# Side-chain replacements in an antibody Fv against an Avibacterium sporulation protein

The target was a sporulation protein from Avibacterium.

Target sequence: MTKDSLGKFKLSNANANSKLPVVGNVTEYGDIKVNGIITVSKAKYPETATHINDAINKGHPNILTIDRKGAAKRRREALSNIPAKKGFDRDEYPPAMFAEGGKNSSIRYISPSDNRGAGSCIGIQCRKFNDGDKIKIEIRE

Starting Fv, numbered sequentially along each chain: VH: EVQLVESGGGLVQPGGSLRLSCAASGFTFNDESYHWVRQAPGKGLEWVARIFFFNLKTRYADSVKGRFTISADTSKNTAYLQMNSLRAEDTAVYYCSRDDDLIGLGLGVWGQGTLVTVSS VL: DIQMTQSPSSLSASVGDRVTITCRASQDIFSNLAWYQQKPGKAPKLLIYSASRLYSGVPSRFSGSRSGTDFTLTISSLQPEDFATYYCQQSGSLGLTFGQGTKVEIK

Modelled complex:
Amino acid sequence: MTKDSLGKFKLSNANANSKLPVVGNVTEYGDIKVNGIITVSKAKYPETATHINDAINKGHPNILTIDRKGAAKRRREALSNIPAKKGFDRDEYPPAMFAEGGKNSSIRYISPSDNRGAGSCIGIQCRKFNDGDKIKIEIRE
Amino acid sequence: EVQLVESGGGLVQPGGSLRLSCAASGFTFNDESYHWVRQAPGKGLEWVARIFFFNLKTRYADSVKGRFTISADTSKNTAYLQMNSLRAEDTAVYYCSRDDDLIGLGLGVWGQGTLVTVSS
Amino acid sequence: DIQMTQSPSSLSASVGDRVTITCRASQDIFSNLAWYQQKPGKAPKLLIYSASRLYSGVPSRFSGSRSGTDFTLTISSLQPEDFATYYCQQSGSLGLTFGQGTKVEIK
């Protein structure tokens, strides 16, 4: 399955009751509707926020599909050729919990405290969504 | 260990063309990009262009847009700079450089530079 | 384009001095700021990446810091091999910009 040039997704598991409020929502990527927005604080998690911003600027997506059951495989694929570095975590964007992650994710060495804090923050915000739901990730202050 | 070797510099008349090459050795990551950076005699560093290996997207400095084209052959680990409509102000040492996105955008690997002289 | 204002353009210092060089970005670039050292006839060398991270093999007398859009390179105790030209470089967008450079000369 591939994403078309307009960013439209036709996922078979998109029939869950997880829907965006429809009124007033038009994304800059055409007709893609999202089930919610999650944020990462630049002030609290500066290294993760910088990595997210850089990855989006160079072409990684900011509308992501939750897929928890594929996460372990995508993490292995993303990190298979990236050595561990003492004092750092290997941050992935998109994160492995999203279908857009995996082998082609952007990888960056960042501090463990920033990575763990931001990862927890993302995870908490995503708990109300089901697999197949789409979210937009944004950087805030 | 990564090394970059530039080639293709030389003397060219205004309005002429040159193609620079930057051959890389060593391993690469998905999100690496290659850059051309130039330095006119006695002057500071000027970024010229970049290409991302993972999607071949490019960016150019305003001073070279429409005249220069960066490209890559990822199977050969080689980046190129096609320079057309050359002007005297393009005279510089041209460095190839590579970032390593694992550490953030910092140009950690540089070639030796190749001199381009645009003169009548 | 993001403009980088680097100061001073030159300075004279003695071995052992503390040297401070600054760059200001025209807009928020997060921590996307690198510092380079260049000696005549040589390619630049990366010193600091991500505003404050020391690049591999760089002596610990070099440090970088950020306050908003203001960035500082510090050499805590200048050594004879540190007489060179220093450049900051932003990568907050896909187009890069160097500062104009700071020549550090022997007093």

All structures and all effects of sequence changes were inferred from computational predictions, not measured.

## Heavy Leu102Met + Gly104Val

In CDR-H3, heavy Leu102 lay against target Ile82, Ile107 and Tyr109 and paired its backbone with that of Tyr109, while heavy Gly104 grazed target Arg108. The variant's predicted affinity sank far below that of the starting design. No reliable binding geometry emerged, so neither replacement could be singled out.

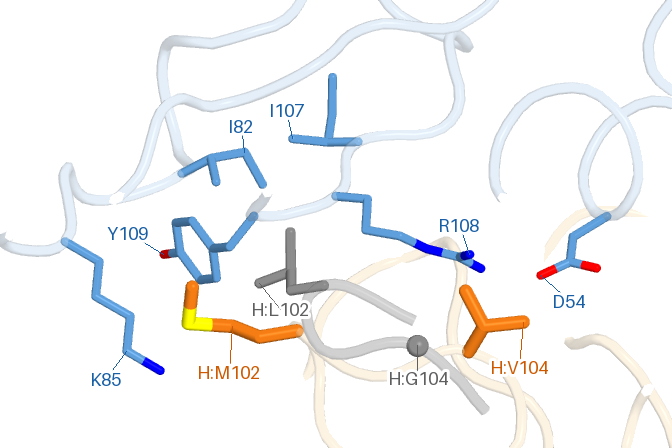
Heavy Leu102Met + Gly104Val overlaid on the earlier pose, with old side chains gray, new ones orange and target residues, including Ile82, Arg108 and Tyr109, blue. The close-ups each come from a single predicted structure, whose polar contacts are dashed; a bond that most other predictions lack is treated as absent in the text.

## Heavy Ile103Met + light Phe30Asn + light Ser31Asn

Heavy Ile103 in CDR-H3 had no lasting contact. In CDR-L1, light Phe30 covered target Lys42, Thr50, Asn53 and Ile139, and light Ser31 brushed Thr50. Benchmarked against the starting design, the variant ranked far lower for predicted binding and could not be placed confidently. Losing nonpolar surface at light position 30 may have contributed.

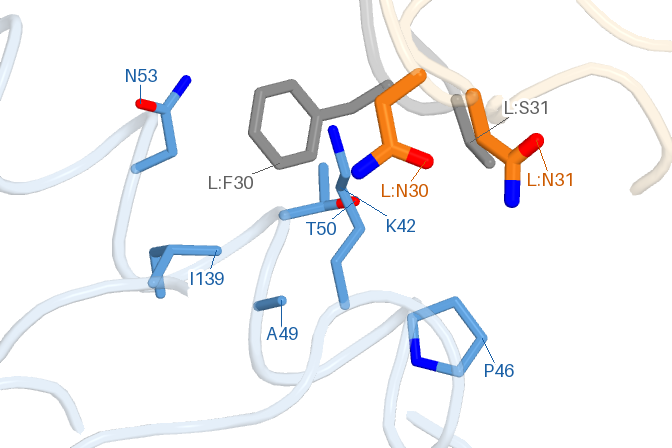
Light Phe30Asn + Ser31Asn overlaid on the earlier pose near target Lys42, Thr50 and Asn53.

## Heavy Leu102Gly + light Phe30Ile

These replacements altered two hydrophobic contacts, heavy Leu102 on the target strand carrying Tyr109 and light Phe30 on the target helix carrying Thr50. Computed binding trailed far behind that of the starting design, with no dependable pose. Glycine may have both removed packing and loosened CDR-H3.

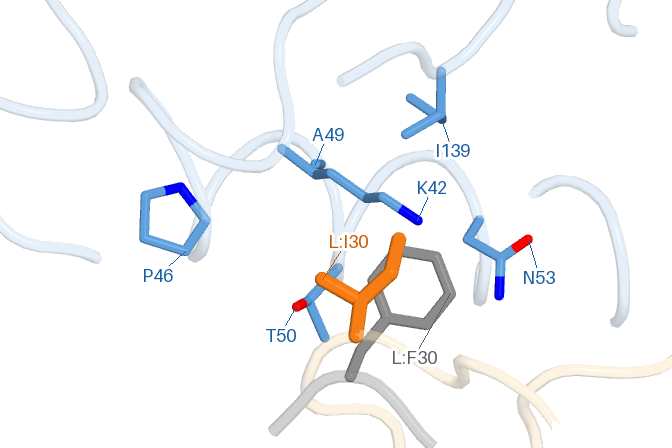
Light Phe30Ile beside target Lys42, Thr50 and Ile139.

## Heavy Asp101Leu

Heavy Asp101 in CDR-H3 formed salt bridges with target Lys58 and Arg108 and a backbone hydrogen bond to Arg108. The variant was predicted to lose much of its affinity, and its placement was uncertain. A purely hydrophobic side chain probably suited these charged neighbors poorly.

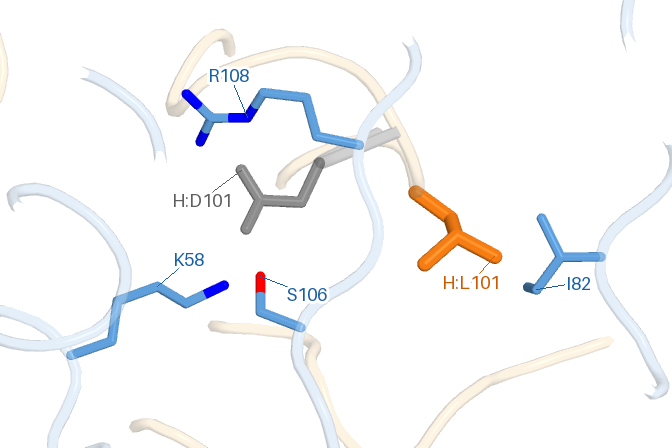
Heavy Asp101Leu beside target Lys58, Ser106 and Arg108.

## Heavy Lys57Arg + heavy Ile103Val + light Phe30Tyr

Heavy Lys57 in CDR-H2 skimmed target Lys58, heavy Ile103 lacked a stable partner, and light Phe30 rested on the target helix. The variant's modelled affinity fell far below that of the starting design. Although each replacement was conservative, no trustworthy complex formed, leaving the loss unexplained.

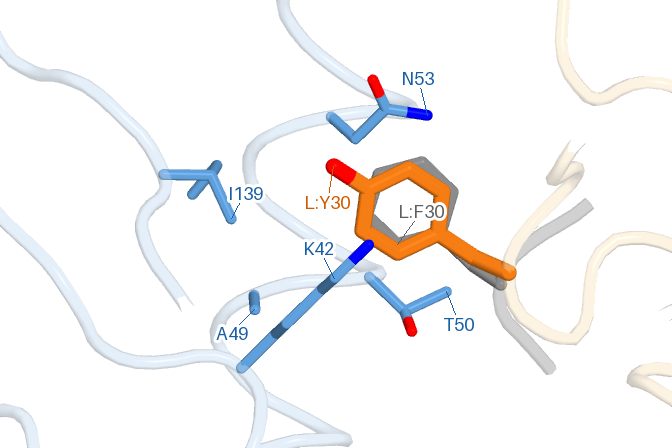
Light Phe30Tyr beside target Lys42, Thr50 and Asn53.

## Heavy Phe52Gln + Leu102Val

Heavy Phe52 in CDR-H2 leaned on target Lys58, and heavy Leu102 on target Ile82, Ile107 and Tyr109. Against the starting design, the variant ranked far lower for computed binding. Its pose was unresolved, but reduced nonpolar contact with the hydrocarbon stem of Lys58 was one possible cause.

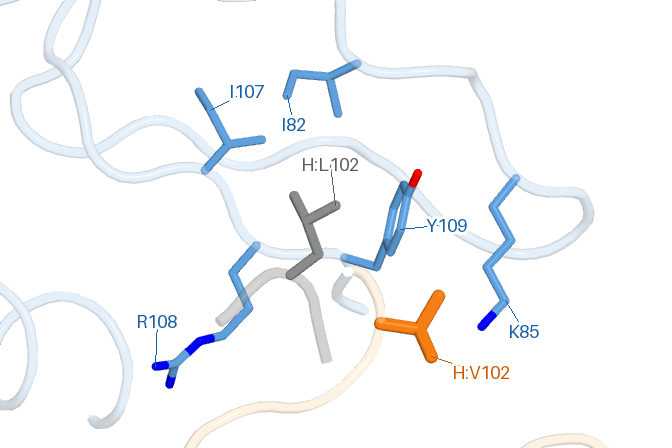
Heavy Leu102Val overlaid on the earlier pose near target Ile82, Ile107 and Tyr109.

## Heavy Asp101Gly

This replacement removed the carboxylate that bridged target Lys58 and Arg108. Predicted binding far surpassed that of the starting design, and the variant became the current lead.

Heavy Gly101 only grazed target Lys58, Ile107 and Arg108. Light Phe30 gained contact with target Ala49, while heavy Phe29 left target Ile82. The salt bridges were evidently dispensable, perhaps because they did not repay the cost of stripping water from the aspartate.

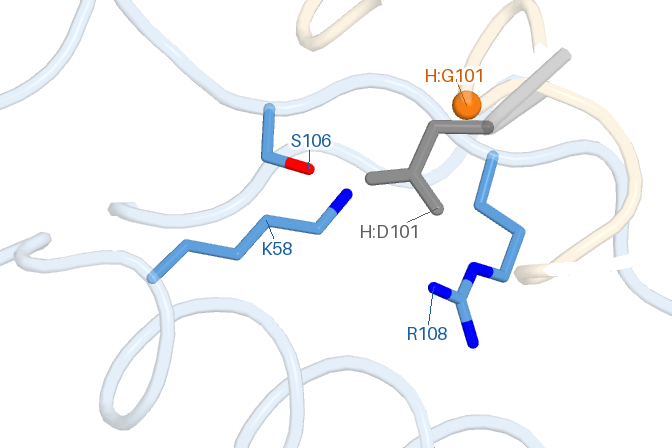
Heavy Asp101Gly beside target Lys58, Ser106 and Arg108.

## Heavy Gly101Asp + heavy Gly104Glu + light Phe30Ile

Both heavy glycines lay lightly against target Arg108, and light Phe30 covered the patch around target Ala49. The variant was expected to lose substantial affinity relative to the current lead and had no credible pose. Restoring aspartate reversed a favorable replacement and probably contributed.

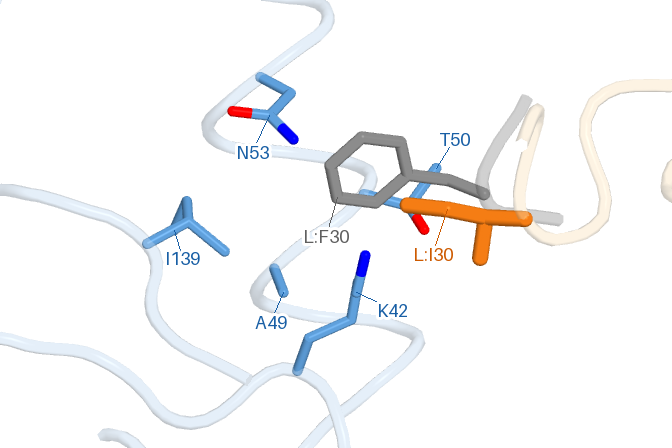
Light Phe30Ile beside target Lys42, Ala49 and Thr50.

## Heavy Lys57Asn + heavy Gly101Ser + light Ser31Leu

The old residues made only glancing contacts: heavy Lys57 with target Lys58 and Gly59, heavy Gly101 with target Lys58, Ile107 and Arg108, and light Ser31 with target Thr50. The variant's predicted affinity rose far above that of the current lead, and all three replacements were carried forward.

In a shifted pose, heavy Ser101 hydrogen-bonded to the backbone of target Ile107 and, through its own backbone, to Arg108. Light Leu31 nestled against target Pro46, Glu47 and Thr50, adding a backbone hydrogen bond to Thr50. Heavy Asn57 remained marginal, and heavy Phe29 and Asn30 gave up contacts. The strand hydrogen bonds and helix packing plausibly drove the gain, although neither was isolated.

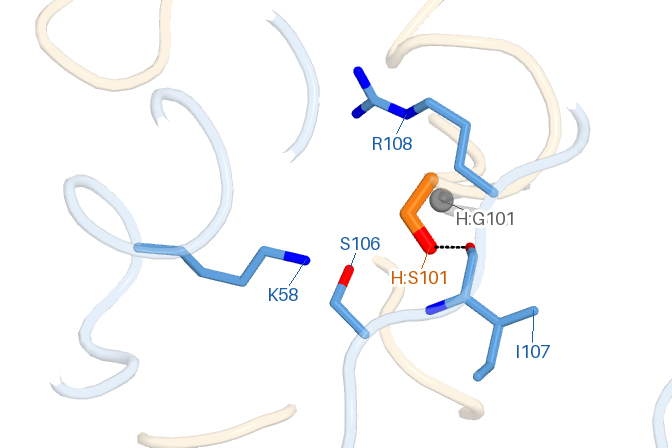
Heavy Gly101Ser beside target Ser106, Ile107 and Arg108.

## Light Asp28Arg

Light Asp28 in CDR-L1 formed a salt bridge with target Lys42. Benchmarked against the current lead, the variant ranked lower for modelled binding. The pose moved, and the arginine paired with target Glu141 but sat close to Lys42. The new pairing apparently did not make up for turning attraction into repulsion.

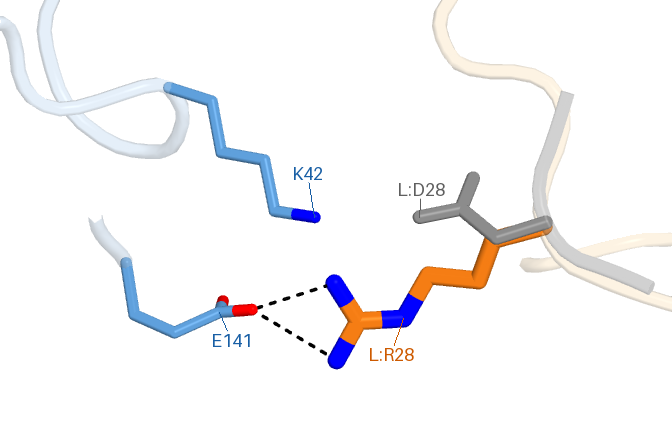
Light Asp28Arg near target Lys42 and Glu141, with the old binder overlaid on the new pose.

## Heavy Phe52Leu + heavy Ser101Arg + light Ser93Arg

Heavy Phe52 contacted target Lys58, heavy Ser101 bonded to the target strand, and light Ser93 in CDR-L3 met target Asn57. Predicted binding resembled that of the current lead, which was retained.

Both arginines made only faint contacts, but heavy Leu52 reached target Lys58, Gly59 and His60 as the Fv shifted. Heavy Asp31, Ser33 and Arg50 gained contacts nearby, possibly offsetting the lost strand hydrogen bonds and other losses.

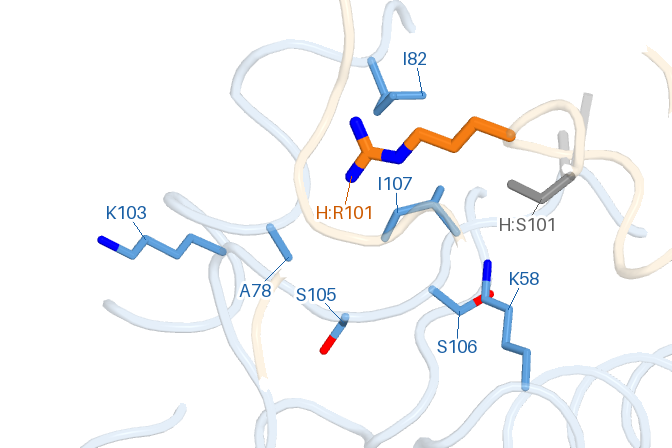
Heavy Ser101Arg beside target Ile82, Lys103 and Ile107.

## Heavy Gly104Asn + light Phe30Leu + light Leu31Arg

Heavy Gly104 bordered target Arg108, while light Phe30 and Leu31 covered the target helix around Thr50. The variant was predicted to lose considerable affinity, and no convincing pose was found. Loss of light Leu31 packing or of glycine's backbone freedom could have been responsible.

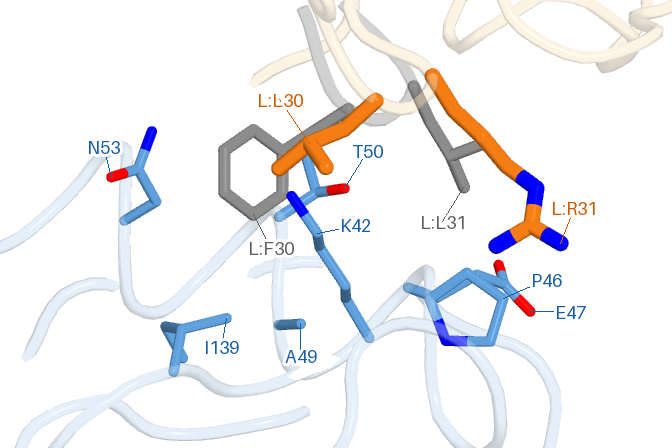
Light Phe30Leu + Leu31Arg overlaid on the earlier pose near target Pro46, Glu47 and Thr50.

## Heavy Asn30Asp + Phe52Arg + Ser101Thr

Heavy Asn30 in CDR-H1 brushed target Ile82, heavy Phe52 met target Lys58, and heavy Ser101 bonded to target Ile107 and Arg108. The variant's computed affinity sank far below that of the current lead.

In the altered pose, heavy Asp30 had no stable partner and heavy Thr101 lacked the strand hydrogen bonds. Heavy Asn55 and Leu105 also lost contacts. Heavy Arg52 still lay against target Lys58, where its positive charge may have been unfavorable.

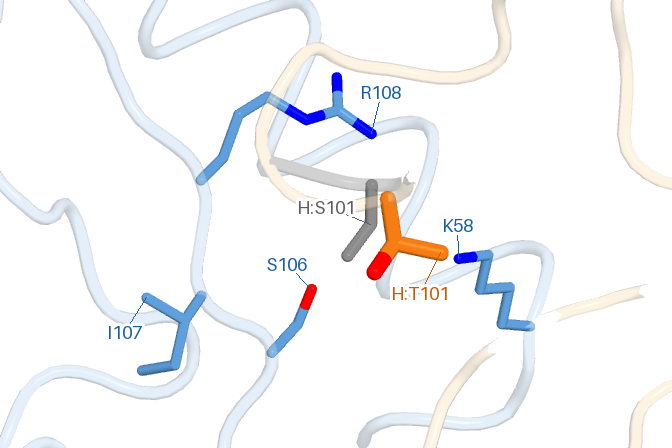
Heavy Ser101Thr beside target Lys58, Ile107 and Arg108.

## Light Phe30Ile

Light Phe30 touched target Lys42, Ala49, Thr50, Asn53 and Ile139. The variant ranked about equally with the current lead for predicted binding and was not adopted. After a shift, isoleucine settled on target Lys42, Pro46 and Ala49. The ring thus seemed unnecessary, suggesting that the earlier losses involving this replacement came from its companions.

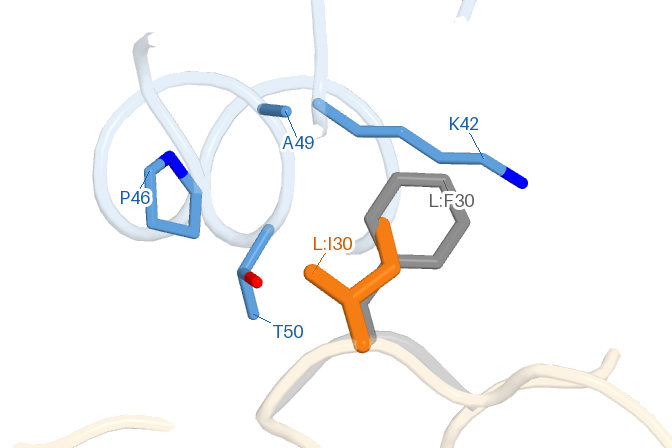
Light Phe30Ile near target Lys42, Pro46 and Ala49, with the old binder overlaid on the new pose.

## Heavy Phe52Trp + light Phe30Leu

Heavy Phe52 rested on target Lys58, and light Phe30 on the patch around target Thr50. Modelled binding surpassed that of the current lead, and both replacements were kept.

With the Fv repositioned, heavy Trp52 stayed on target Lys58, light Leu30 contacted target Lys42, Thr50 and Asn53, and heavy Leu102 added packing against target Arg108. The larger ring may have covered the lysine better, but the two effects could not be separated.

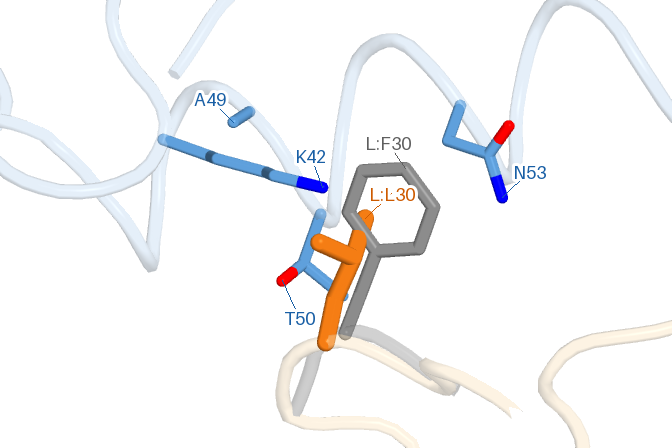
Light Phe30Leu near target Lys42, Thr50 and Asn53, with the old binder overlaid on the new pose.

## Heavy Phe29Trp + Leu102Glu + Leu105Ala

Heavy Phe29 in CDR-H1 touched target Pro83. In CDR-H3, heavy Leu102 spanned target Ile82, Ile107, Arg108 and Tyr109, and heavy Leu105 met target Asp54. The variant was expected to lose much of the current lead's affinity.

The pose changed, and heavy Trp29 and Ala105 made no lasting contact. Heavy Glu102 retained only target Tyr109, without the backbone hydrogen bond, and heavy Asp31 took over from heavy Glu32 in bridging target Lys58. Lost packing and backbone pairing probably both mattered.

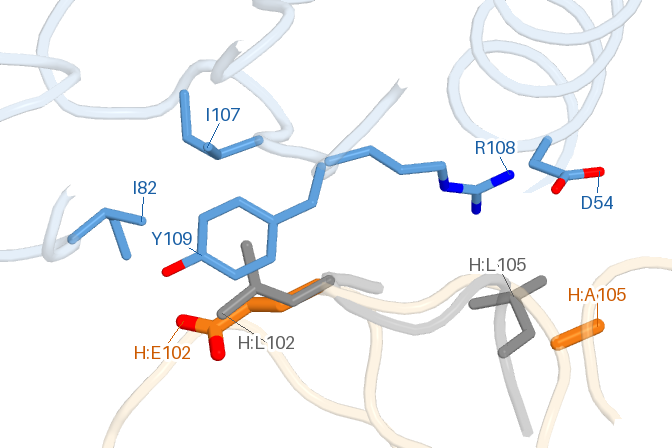
Heavy Leu102Glu + Leu105Ala beside target Asp54, Ile107 and Tyr109.

## Heavy Leu102Ala + light Tyr49Arg

Heavy Leu102 lay across the target strand and Ile82, while light Tyr49, a framework residue, just reached target Lys85. The variant's predicted affinity stayed about level with that of the current lead, which remained unchanged.

In a shifted pose, heavy Ala102 kept only its packing and backbone hydrogen bond with target Tyr109. Light Arg49 approached the like charge of target Lys85, and heavy Ser101 lost its bond to target Ile107. Backbone pairing may therefore have mattered more than bulk at heavy position 102.

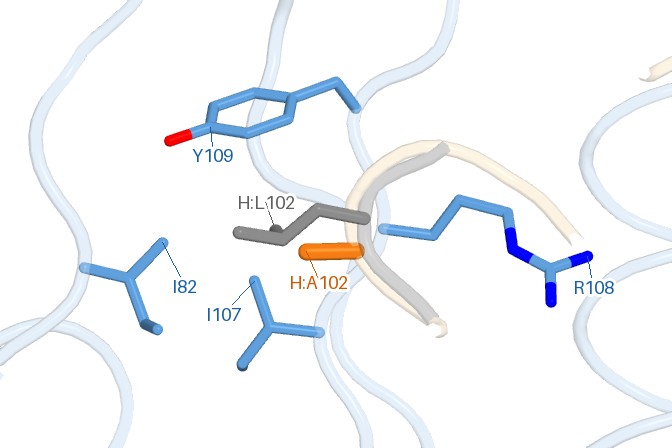
Heavy Leu102Ala beside target Ile82, Ile107 and Tyr109.

## Final design and what the predictions favored

The best design carried heavy Phe52Trp + Lys57Asn + Asp101Ser and light Phe30Leu + Ser31Leu. Its predicted binding far exceeded that of the starting design, and its interface was modelled confidently.

Final sequence: VH: EVQLVESGGGLVQPGGSLRLSCAASGFTFNDESYHWVRQAPGKGLEWVARIWFFNLNTRYADSVKGRFTISADTSKNTAYLQMNSLRAEDTAVYYCSRDDSLIGLGLGVWGQGTLVTVSS VL: DIQMTQSPSSLSASVGDRVTITCRASQDILLNLAWYQQKPGKAPKLLIYSASRLYSGVPSRFSGSRSGTDFTLTISSLQPEDFATYYCQQSGSLGLTFGQGTKVEIK

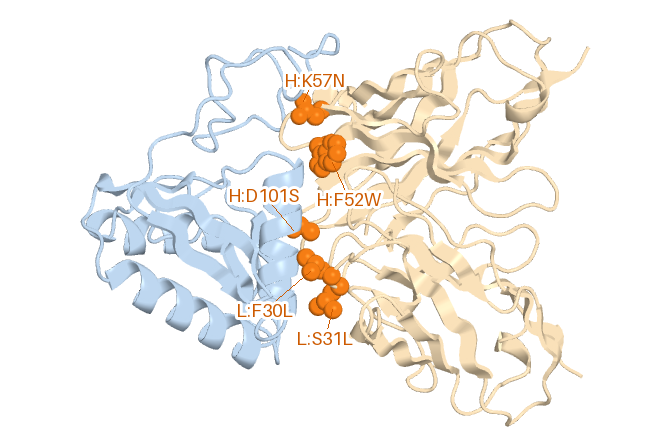
The final complex, with the target pale blue, the binder pale orange and side chains that differ from the start as orange spheres.

Along the target strand from Ser106 to Tyr109, the predictions favored hydrogen bonding from CDR-H3. At heavy position 101, glycine outperformed aspartate, and serine featured in the best design. Heavy position 102 accepted leucine or alanine, both of which preserved backbone pairing with target Tyr109.

Along the target helix, the predictions favored leucine at light position 31 and a nonpolar leucine, isoleucine or phenylalanine at light position 30. Target Lys58 was best met by a hydrophobic residue at heavy position 52, alongside acidic heavy Glu32. Salt bridges from light Asp28 to target Lys42 and from light Arg53 to target Glu47 supplemented this packing.

The clearest replacements to avoid were heavy Asp101Leu and light Asp28Arg, each tested alone. Polar residues at light position 30 and every replacement of heavy Gly104 also accompanied large predicted losses, but were tested only in combinations.